A helical glutamate stands out on this face of the Fibrobacter antitoxin HicB: both chains of the starting antibody Fv converge on it, bringing a lysine, an arginine and a histidine.

Target: MYYTAKLTKEKDGGYSVSFPDLDGCFTQGDTLEEALAMANEAMELTLEDVFDGDPLPECKTKANEKKGLYRIDVDPELAIALQVAAARGKVPQATVAREMGMTKQAYQRLEDPKANLSVKMLKRIAESMGKRLEVQFV

Starting Fv: VH: EVKLEESGGGLVQPGRSMKLSCVASGFTFSNSMINWVRQSPEKGLEWIAQIEKWGDDIETYYSDSVKGRFTISRDDSKSSVYLQMKNLRSEDMGIYYCTWKKDSDDNWGQGTSVTVSS VL: DVVMTQTPLSLPVSLGDQASISCRSSQSHVYKNMGLFLHWYLQKPGQSPKLLIHRVSNRVSGVPDRFSGSGSGTDFTLKISRVEAEDLGVYFCSQILEYGTTFGGGTKLELK

Predicted starting complex, target first:
């Protein structure tokens, strides 16, 4: 899972950053390396709205470094948490927790990117939402 | 095997108080959620209250029909949940079940009967 | 506040008949995906309710395949393809909410 950052070199040698597929996601950096690091941080901050019920944005823009279009990877642990939250959508966390027989607080920890989720727990979460779990290595 | 056993029902006069008990076994009682549901001929099945515990934090929820009159509580050392019912009314009459659910594993006790009679 | 309306209130049948029970929500569950948490219970005489179908259409282990659940949005249906004597009793739908659960009024499946 990734989103494409557009880096535009400024006259002063710095870079401005935007995301074609993430509305309102902007940042900047003085070097290419700094701009890419800032792009990652801005992307992660923008994606936090998914935990509040917003849909997971679609990545429509292919990376092409010759055109200033850089691939910004989502950390796999964050990607899992985002996909769980997107599958839940507007359903309250308390409702899913109650179906699964756990407290709201226990469920909230399952949507934390730092959670150590087993494949068995991911399957159980998917089933509570009427989904099937599929796993791919790419 | 999950088991839920209610007790403490009986005949009570309007305006008086009664305390129901539910003893649970066969699942991890800590961090669990237990509900009270009542059944009457006139209103059928009605959710009444829920208690849940996360660490030291206890949260309780009540239906509007009993809020302010009923108190749900728990004693983890006895694997028990209680329903303290105050200012009982005729509409509180029925069979009271305690329930526990985890996905398709959904368990109800046998119920305890509450009769509110003048 | 969500109200679950079941029809019919009483369903007289002969053994071997097909039976169909309807459950309708007063609120659209599509708006919040709450319809996924629609369940069906059977209460036999002298017993507490037992879960038959969870999450609209999934039979609980041990429930015969003559029972099927379907529906979406506000309208849900439980069907019994061939009623047997052990199926007689009162059927309830339920909806898990953000807090609590709401139940339908019940449908009594009984012999003619």
């Amino acid at each position: 899972m990734y989103y494409t950052a557009k880096l535009t070199k400024e006259k002063d040698g710095g870079y401005s950053v935007s995301f074609p597929d993430l509305d309102g996601c902007f940042t900047q950096g003085d070097t290419l390396e700094e701009a890419l690091a800032m792009a990652n941080e801005a992307m992660e901050l923008t994606l936090e709205d998914v935990f509040d019920g917003d849909p997971l944005p679609e990545c429509k823009t292919k990376a092409n470094e010759k055109k200033g279009l850089y691939r910004i990877d989502v950390d796999p642990e964050l990607a899992i948490a985002l996909q769980v939250a997107a599958a839940r959508g507007k359903v309250p966390q308390a409702t899913v927790a109650r179906e699964m027989g756990m407290t709201k607080q226990a469920y909230q920890r399952l949507e934390d990117p730092k959670a150590n989720l087993s494949v068995k727990m991911l399957k159980r979460i998917a089933e509570s939402m009427g989904k099937r779990l599929e796993v791919q290595f790419v | 095997e999950v088991k839920l056993e209610e007790s403490g029902g009986g005949l009570v006069q309007p305006g008086r108080s009664m305390k129901l008990s539910c003893v649970a076994s066969g699942f991890t009682f800590s961090n669990s959620m237990i509900n009270w549901v009542r059944q009457s001929p006139e209103k059928g099945l009605e959710w009444i209250a829920q208690i849940e515990k996360w660490g030291d934090d206890i949260e309780t929820y009540y239906s509007d029909s009993v809020k302010g009159r009923f108190t749900i509580s728990r004693d983890d050392s006895k694997s028990s949940v209680y329903l303290q019912m105050k200012n009982l009314r005729s509409e509180d009459m029925g069979i009271y079940y305690c329930t526990w659910k985890k996905d398709s594993d959904d368990n109800w006790g046998q119920g305890t009967s509450v009769t509110v009679s003048s | 506040d969500v109200v679950m309306t079941q029809t019919p209130l009483s369903l007289p049948v002969s053994l071997g008949d097909q039976a169909s029970i309807s459950c309708r929500s007063s609120q659209s569950h599509v708006y919040k995906n709450m319809g996924l948490f629609l369940h069906w219970y059977l209460q036999k005489p002298g017993q507490s309710p037992k879960l038959l179908i969870h999450r609209v259409s999934n039979r609980v282990s041990g429930v015969p395949d003559r029972f099927s659940g379907s529906g979406s949005g506000t309208d849900f249906t439980l069907k019994i393809s061939r009623v047997e004597a052990e199926d007689l009793g009162v059927y309830f739908c339920s909806q898990i909410l953000e807090y609590g659960t709401t139940f339908g009024g019940g449908t009594k499946l009984e012999l003619k």

All structures and outcomes here are computed predictions, so real binding may differ. Antibody residues carry H: or L:, target residues have no prefix, and numbering is sequential along each chain.

## Variant 1: CDR-L2 and CDR-L3

With L:R55G, L:I96G, L:L97D and L:Y99D, predicted binding is greatly diminished. Originally, L:Arg55 forms a salt bridge with Glu99, L:Ile96 rests against Arg98 and Glu99, and the L:Leu97 backbone bonds to Thr95 and Arg98. The variant has no reliable pose, but removing two side chains and adding acids near Glu99 is plausibly costly.

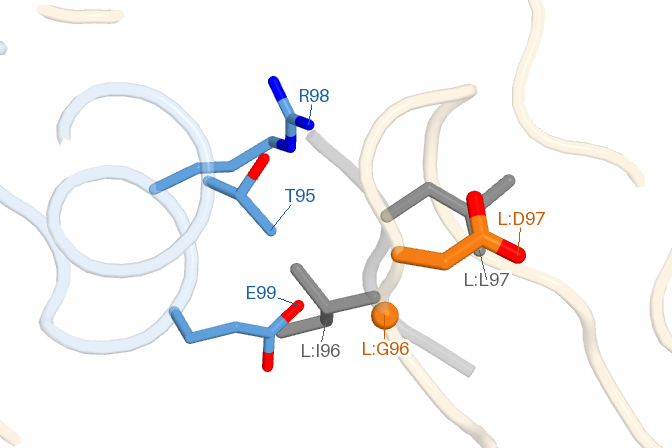
L:L97D and L:I96G beside Thr95, Arg98 and Glu99, with old side chains gray, new ones orange and target residues blue. Here and below, any dashes link polar atoms that lie close in one sampled model; the text counts only contacts that most of the models share.

## Variant 2: Two serines

The H:D103S, L:H39S variant is predicted to bind far worse. It gives up the acid that pairs with Arg124 and the histidine that hydrogen-bonds to Glu99. Serine is probably too short for either job, though the model cannot place this variant with confidence.

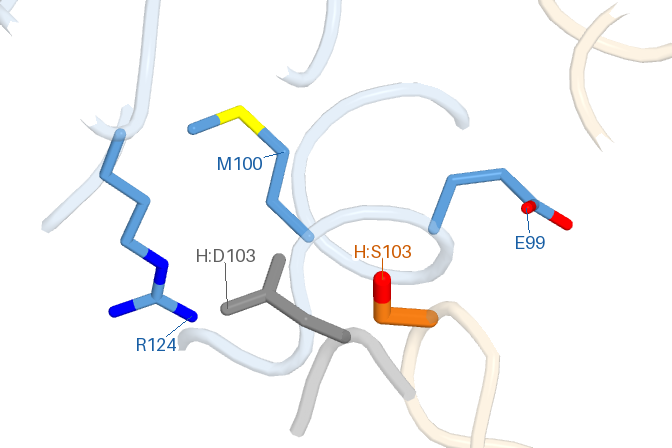
H:D103S with Glu99, Met100 and Arg124.

## Variant 3: Neighbors in CDR-L1

Bearing L:L36F and L:F37R, the antibody is expected to bind less strongly. L:Leu36 touches Met129, whereas its replacement finds no lasting partner. L:Phe37 covers Val91, Thr95 and Glu99, while arginine keeps only Glu99. Lost nonpolar contact seems to outweigh the hydrogen bonds gained elsewhere.

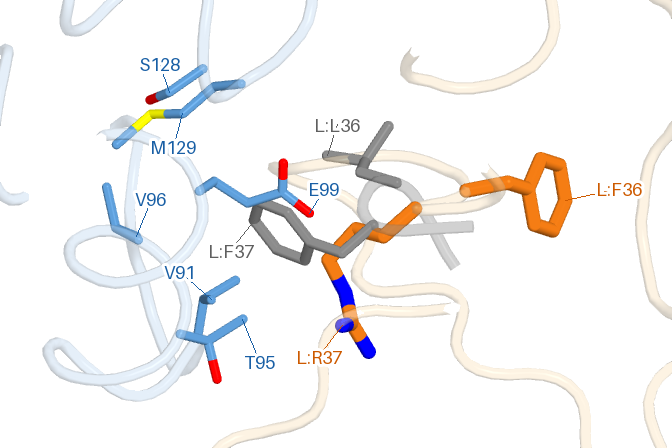
L:F37R and L:L36F near Val91, Thr95, Glu99 and Met129.

## Variant 4: CDR-H1 and CDR-L3

With H:S32T and L:L97N, predicted binding is enhanced. H:Thr32 just grazes Thr103, and L:Asn97 keeps the backbone bond to Arg98 but drops the one to Thr95, which hardly explains a gain. The benefit may be indirect, since H:Lys101 now bonds to the Glu99 backbone and H:Asp103 shifts its backbone bond from Glu99 to Met100. Both mutations carry forward.

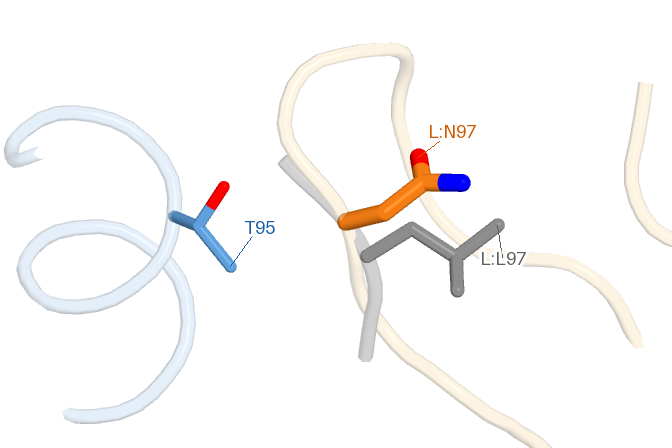
L:L97N next to Thr95.

## Variant 5: Three acids and an alanine

The H:W54D, H:K102E, H:S104A, L:N33D variant binds better in the model. H:Trp54 lies across Gln105, Ala106 and Arg109; aspartate instead makes a salt bridge with Arg109 and hydrogen bonds to Thr103 and the Ala106 backbone. H:Glu102 replaces a positive charge beside Arg124 with another salt bridge. L:Asp33 meets Val91, and H:Ala104 stays clear of the target.

Elsewhere, H:Asp57 gains a bond to Gln105 and L:His54 one to Glu99. Better charge matching is a reasonable explanation, though no single mutation can claim it. All four join the best design so far.

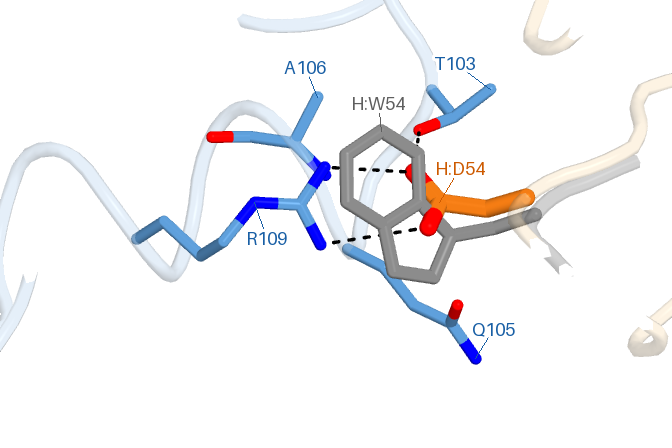
H:W54D among Thr103, Gln105, Ala106 and Arg109.

## Variant 6: Four loops at once

Bearing H:K53M, H:D103G, L:F37S and L:E98D, the antibody is expected to bind much less strongly. No dependable pose emerges. Likely costs are the H:Asp103 salt bridge to Arg124 and the L:Phe37 ring against Val91, Thr95, Val96 and Glu99. Shortening L:Glu98 could also disturb its contact with Pro92.

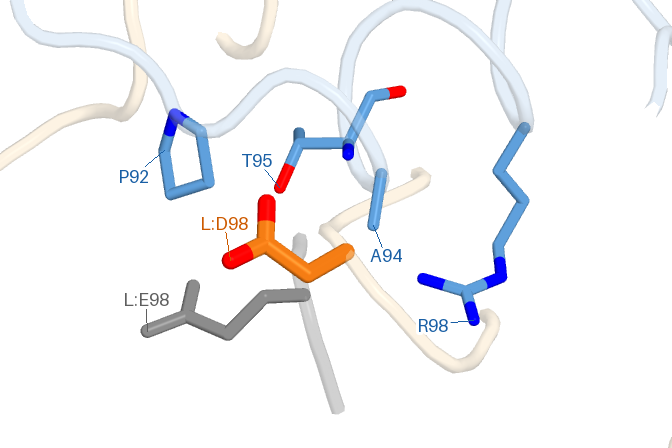
L:E98D, laid onto the earlier design's pose, with Pro92, Ala94, Thr95 and Arg98.

## Variant 7: An aspartate and three reversions

With H:G55D, H:E102K, L:D33N and L:N97L, predicted binding is roughly preserved. H:Lys102 again faces the like charge of Arg124, and H:Asp55 finds no steady partner. Possibly in compensation, L:Asn33 bonds to the Ala87 backbone and contacts form with Thr95, Met102 and Met129. The H:Glu102 salt bridge looks dispensable here, but these mutations are not kept.

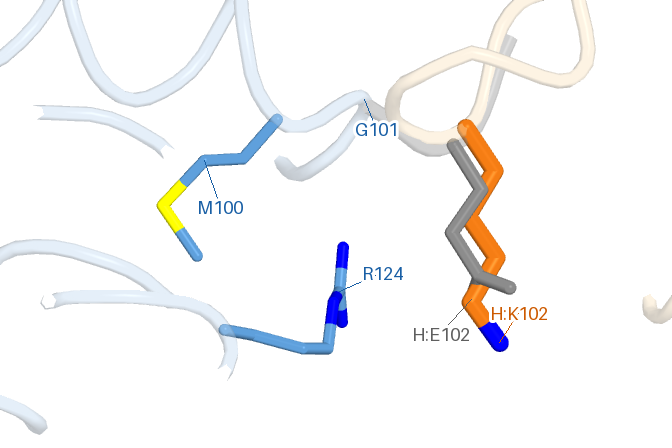
H:E102K near Met100, Gly101 and Arg124.

## Variant 8: Mostly CDR-L3

The H:T32S, L:N97S, L:E98F, L:G100L variant is predicted to bind far worse. L:Asn97 and L:Glu98 hold Arg98 through their backbones, and the latter also holds Thr95. Adding bulk and replacing a flexible glycine may distort that loop, although there is no trustworthy pose to check.

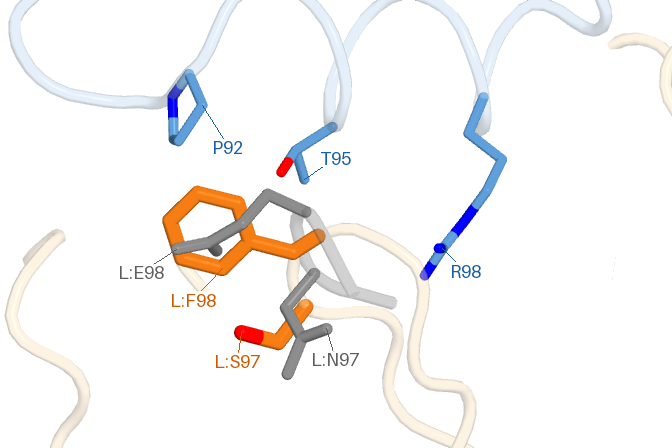
L:E98F and L:N97S with Pro92, Thr95 and Arg98.

## Variant 9: CDR-H3 and two light-chain sites

Bearing H:E102D, H:D103A, L:Y31W and L:R55P, the antibody is modelled as binding much less strongly. H:Asp102 still pairs with Arg124, but H:Ala103 cannot. L:Pro55 stays against Glu99 while losing the arginine's bond to the Ser128 backbone. L:Trp31 adds contact with Lys90, apparently too little to offset these polar losses.

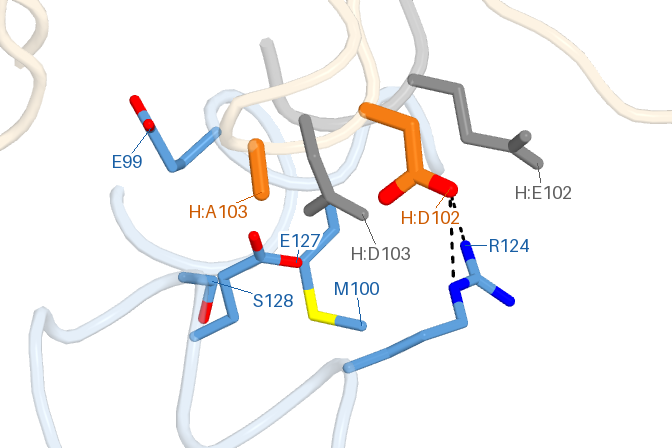
H:D103A and H:E102D near Glu99, Arg124, Glu127 and Ser128.

## Variant 10: CDR-H2 and two leucines

With H:D54S, H:D57E, L:F37L and L:I96L, predicted binding is sharply diminished. Serine cannot keep the Arg109 salt bridge, glutamate lengthens the side chain that meets Gln105, and the leucines reshape the surface against Glu99. The variant's placement is too uncertain to say which matters most.

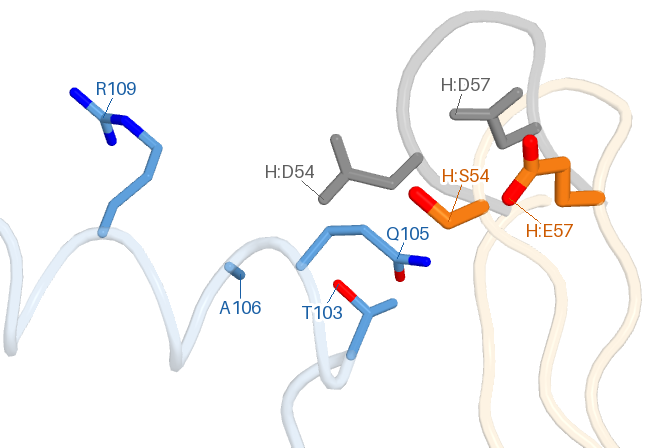
H:D54S and H:D57E with Thr103, Gln105, Ala106 and Arg109.

## Variant 11: Four reversions

The H:D54W, H:E102K, L:D33N, L:N97L variant binds far worse in the model. Tryptophan forfeits the Thr103 hydrogen bond and Arg109 salt bridge, and H:Asp57 lets go of Gln105. Variant 7 tolerates the other three reversions, which points to H:D54W, with the caveat that variant 7 also carries H:G55D.

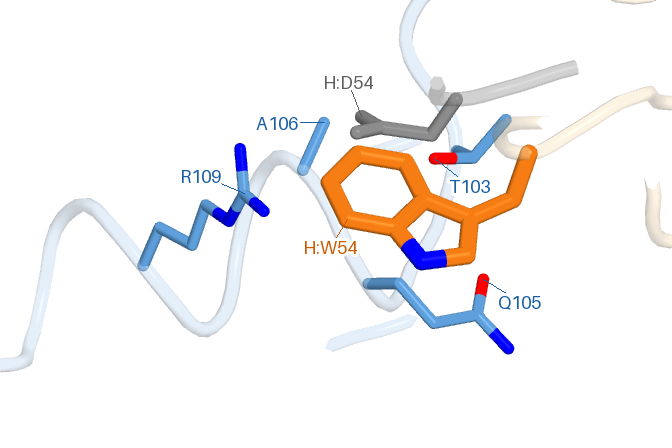
H:D54W against Thr103, Gln105, Ala106 and Arg109.

## Variant 12: A charge reversal and a ring

Bearing H:K101D and L:N97F, the antibody is expected to bind far less strongly. H:Lys101 engages both the backbone and the carboxylate of Glu99, so an aspartate would probably be repelled. Without a credible pose, the added bulk near Arg98 remains a suspect too.

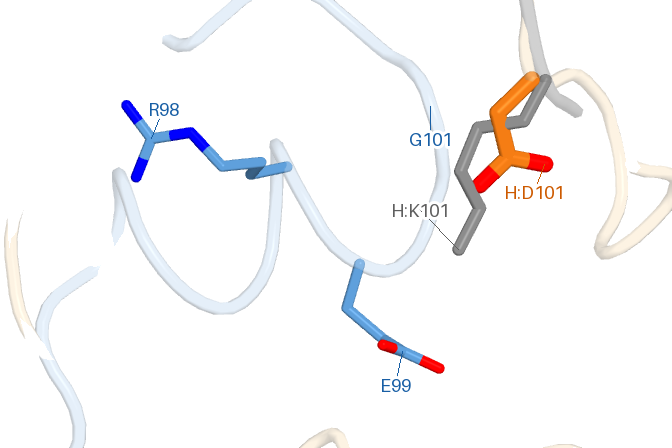
H:K101D, laid onto the earlier design's pose, with Arg98, Glu99 and Gly101.

## Variant 13: Two amides

With H:D54N and L:R55Q, predicted binding is about unchanged. H:Asn54 keeps the Thr103 hydrogen bond without the Arg109 salt bridge, while L:Gln55 bonds to Glu99 and the backbones of Glu127 and Ser128. Neutral hydrogen bonding may suffice at both positions, or a gain may mask a loss. Neither mutation is kept.

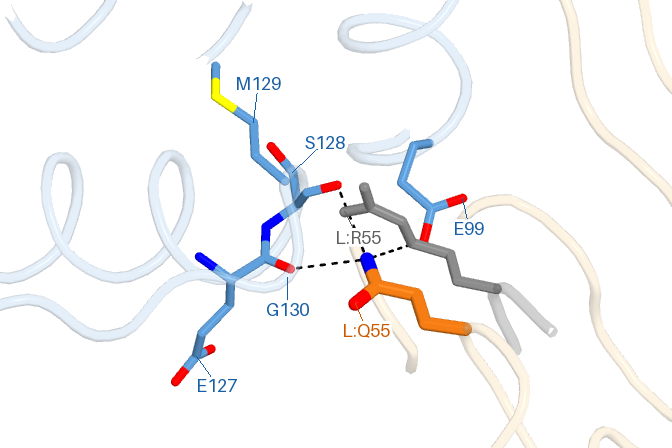
L:R55Q near Glu99, Glu127 and Ser128.

## Variant 14: Two asparagines, a methionine and a serine

The H:I34M, H:D57N, L:D33N, L:G35S variant is predicted to bind better. L:Asn33 trades contact with Val91 for bonds to the Ala87 and Arg88 backbones, plausibly because an amide can donate hydrogen bonds where a carboxylate cannot. H:Asn57 still holds Gln105. H:Met34 and L:Ser35 make no lasting target contact, but L:Met34 now reaches Thr95 and L:Leu36 reaches Met129. All four mutations carry forward, sharing the credit.

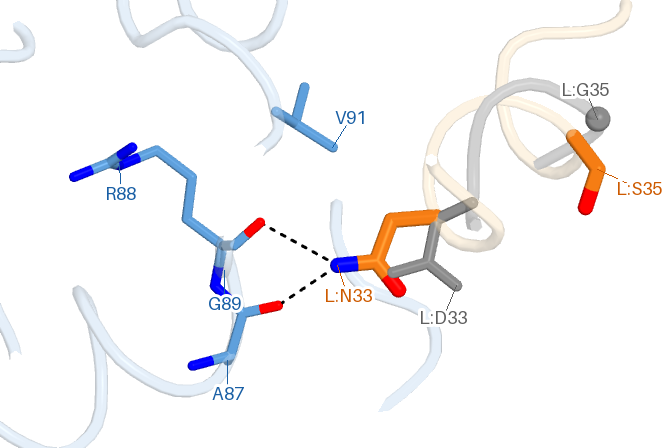
L:D33N and L:G35S near Ala87, Arg88, Gly89 and Val91, with the old binder laid onto the new pose.

## Variant 15: Tyrosines in and out

Bearing H:N31V, H:N57Y, L:Y31S and L:N97Y, the antibody is expected to bind much less strongly. H:Tyr57 loses Gln105, L:Ser31 keeps Lys90 but loses Val91, and L:Tyr97 leans on Pro92 instead of bonding to Arg98. CDR-H3 gains salt bridges but loses bonds to the backbones of Glu99 and Met100, suggesting that charge pairing cannot replace a close fit.

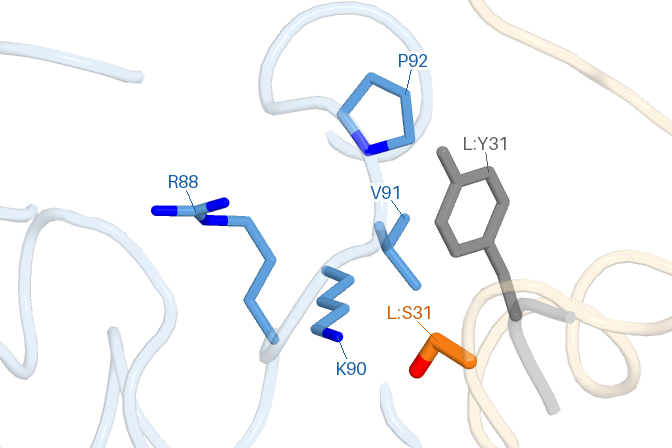
L:Y31S with Arg88, Lys90, Val91 and Pro92.

## What HicB asks of a binder

Variant 14 is the best overall, predicted to bind far better than the start, with moderate confidence in its interface. It carries H:S32T, H:I34M, H:W54D, H:D57N, H:K102E, H:S104A, L:G35S and L:L97N.

Final Fv: VH: EVKLEESGGGLVQPGRSMKLSCVASGFTFSNTMMNWVRQSPEKGLEWIAQIEKDGDNIETYYSDSVKGRFTISRDDSKSSVYLQMKNLRSEDMGIYYCTWKEDADDNWGQGTSVTVSS VL: DVVMTQTPLSLPVSLGDQASISCRSSQSHVYKNMSLFLHWYLQKPGQSPKLLIHRVSNRVSGVPDRFSGSGSGTDFTLKISRVEAEDLGVYFCSQINEYGTTFGGGTKLELK

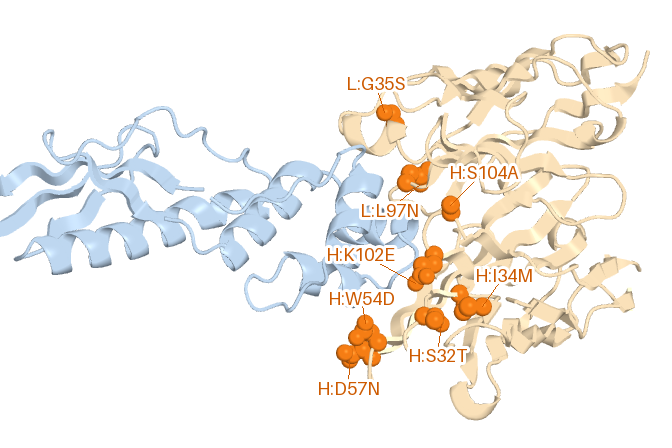
The final complex, with the target pale blue, the binder pale orange and side chains that differ from the start as orange spheres.

The predictions favor surrounding Glu99 with hydrogen-bond donors (H:Lys101, L:His39, L:His54 and L:Arg55, or perhaps glutamine there). They also favor nonpolar support from L:Phe37 and L:Ile96 along that helix, and from L:Leu36 at Met129. Arg124 suits an acid at H:103, Thr103 an aspartate or perhaps asparagine at H:54, and Gln105 either of those at H:57. At the other edge, L:Asn33 can bond to exposed backbone while L:Tyr31 covers Lys90 and Val91.

The predictions argue against an acid at H:101, tryptophan at H:54, trimming H:Asp103, replacing L:Phe37, and aromatics at L:97 or L:98, where the loop backbone meets Arg98. Since every variant combines mutations, each of these preferences is an inference.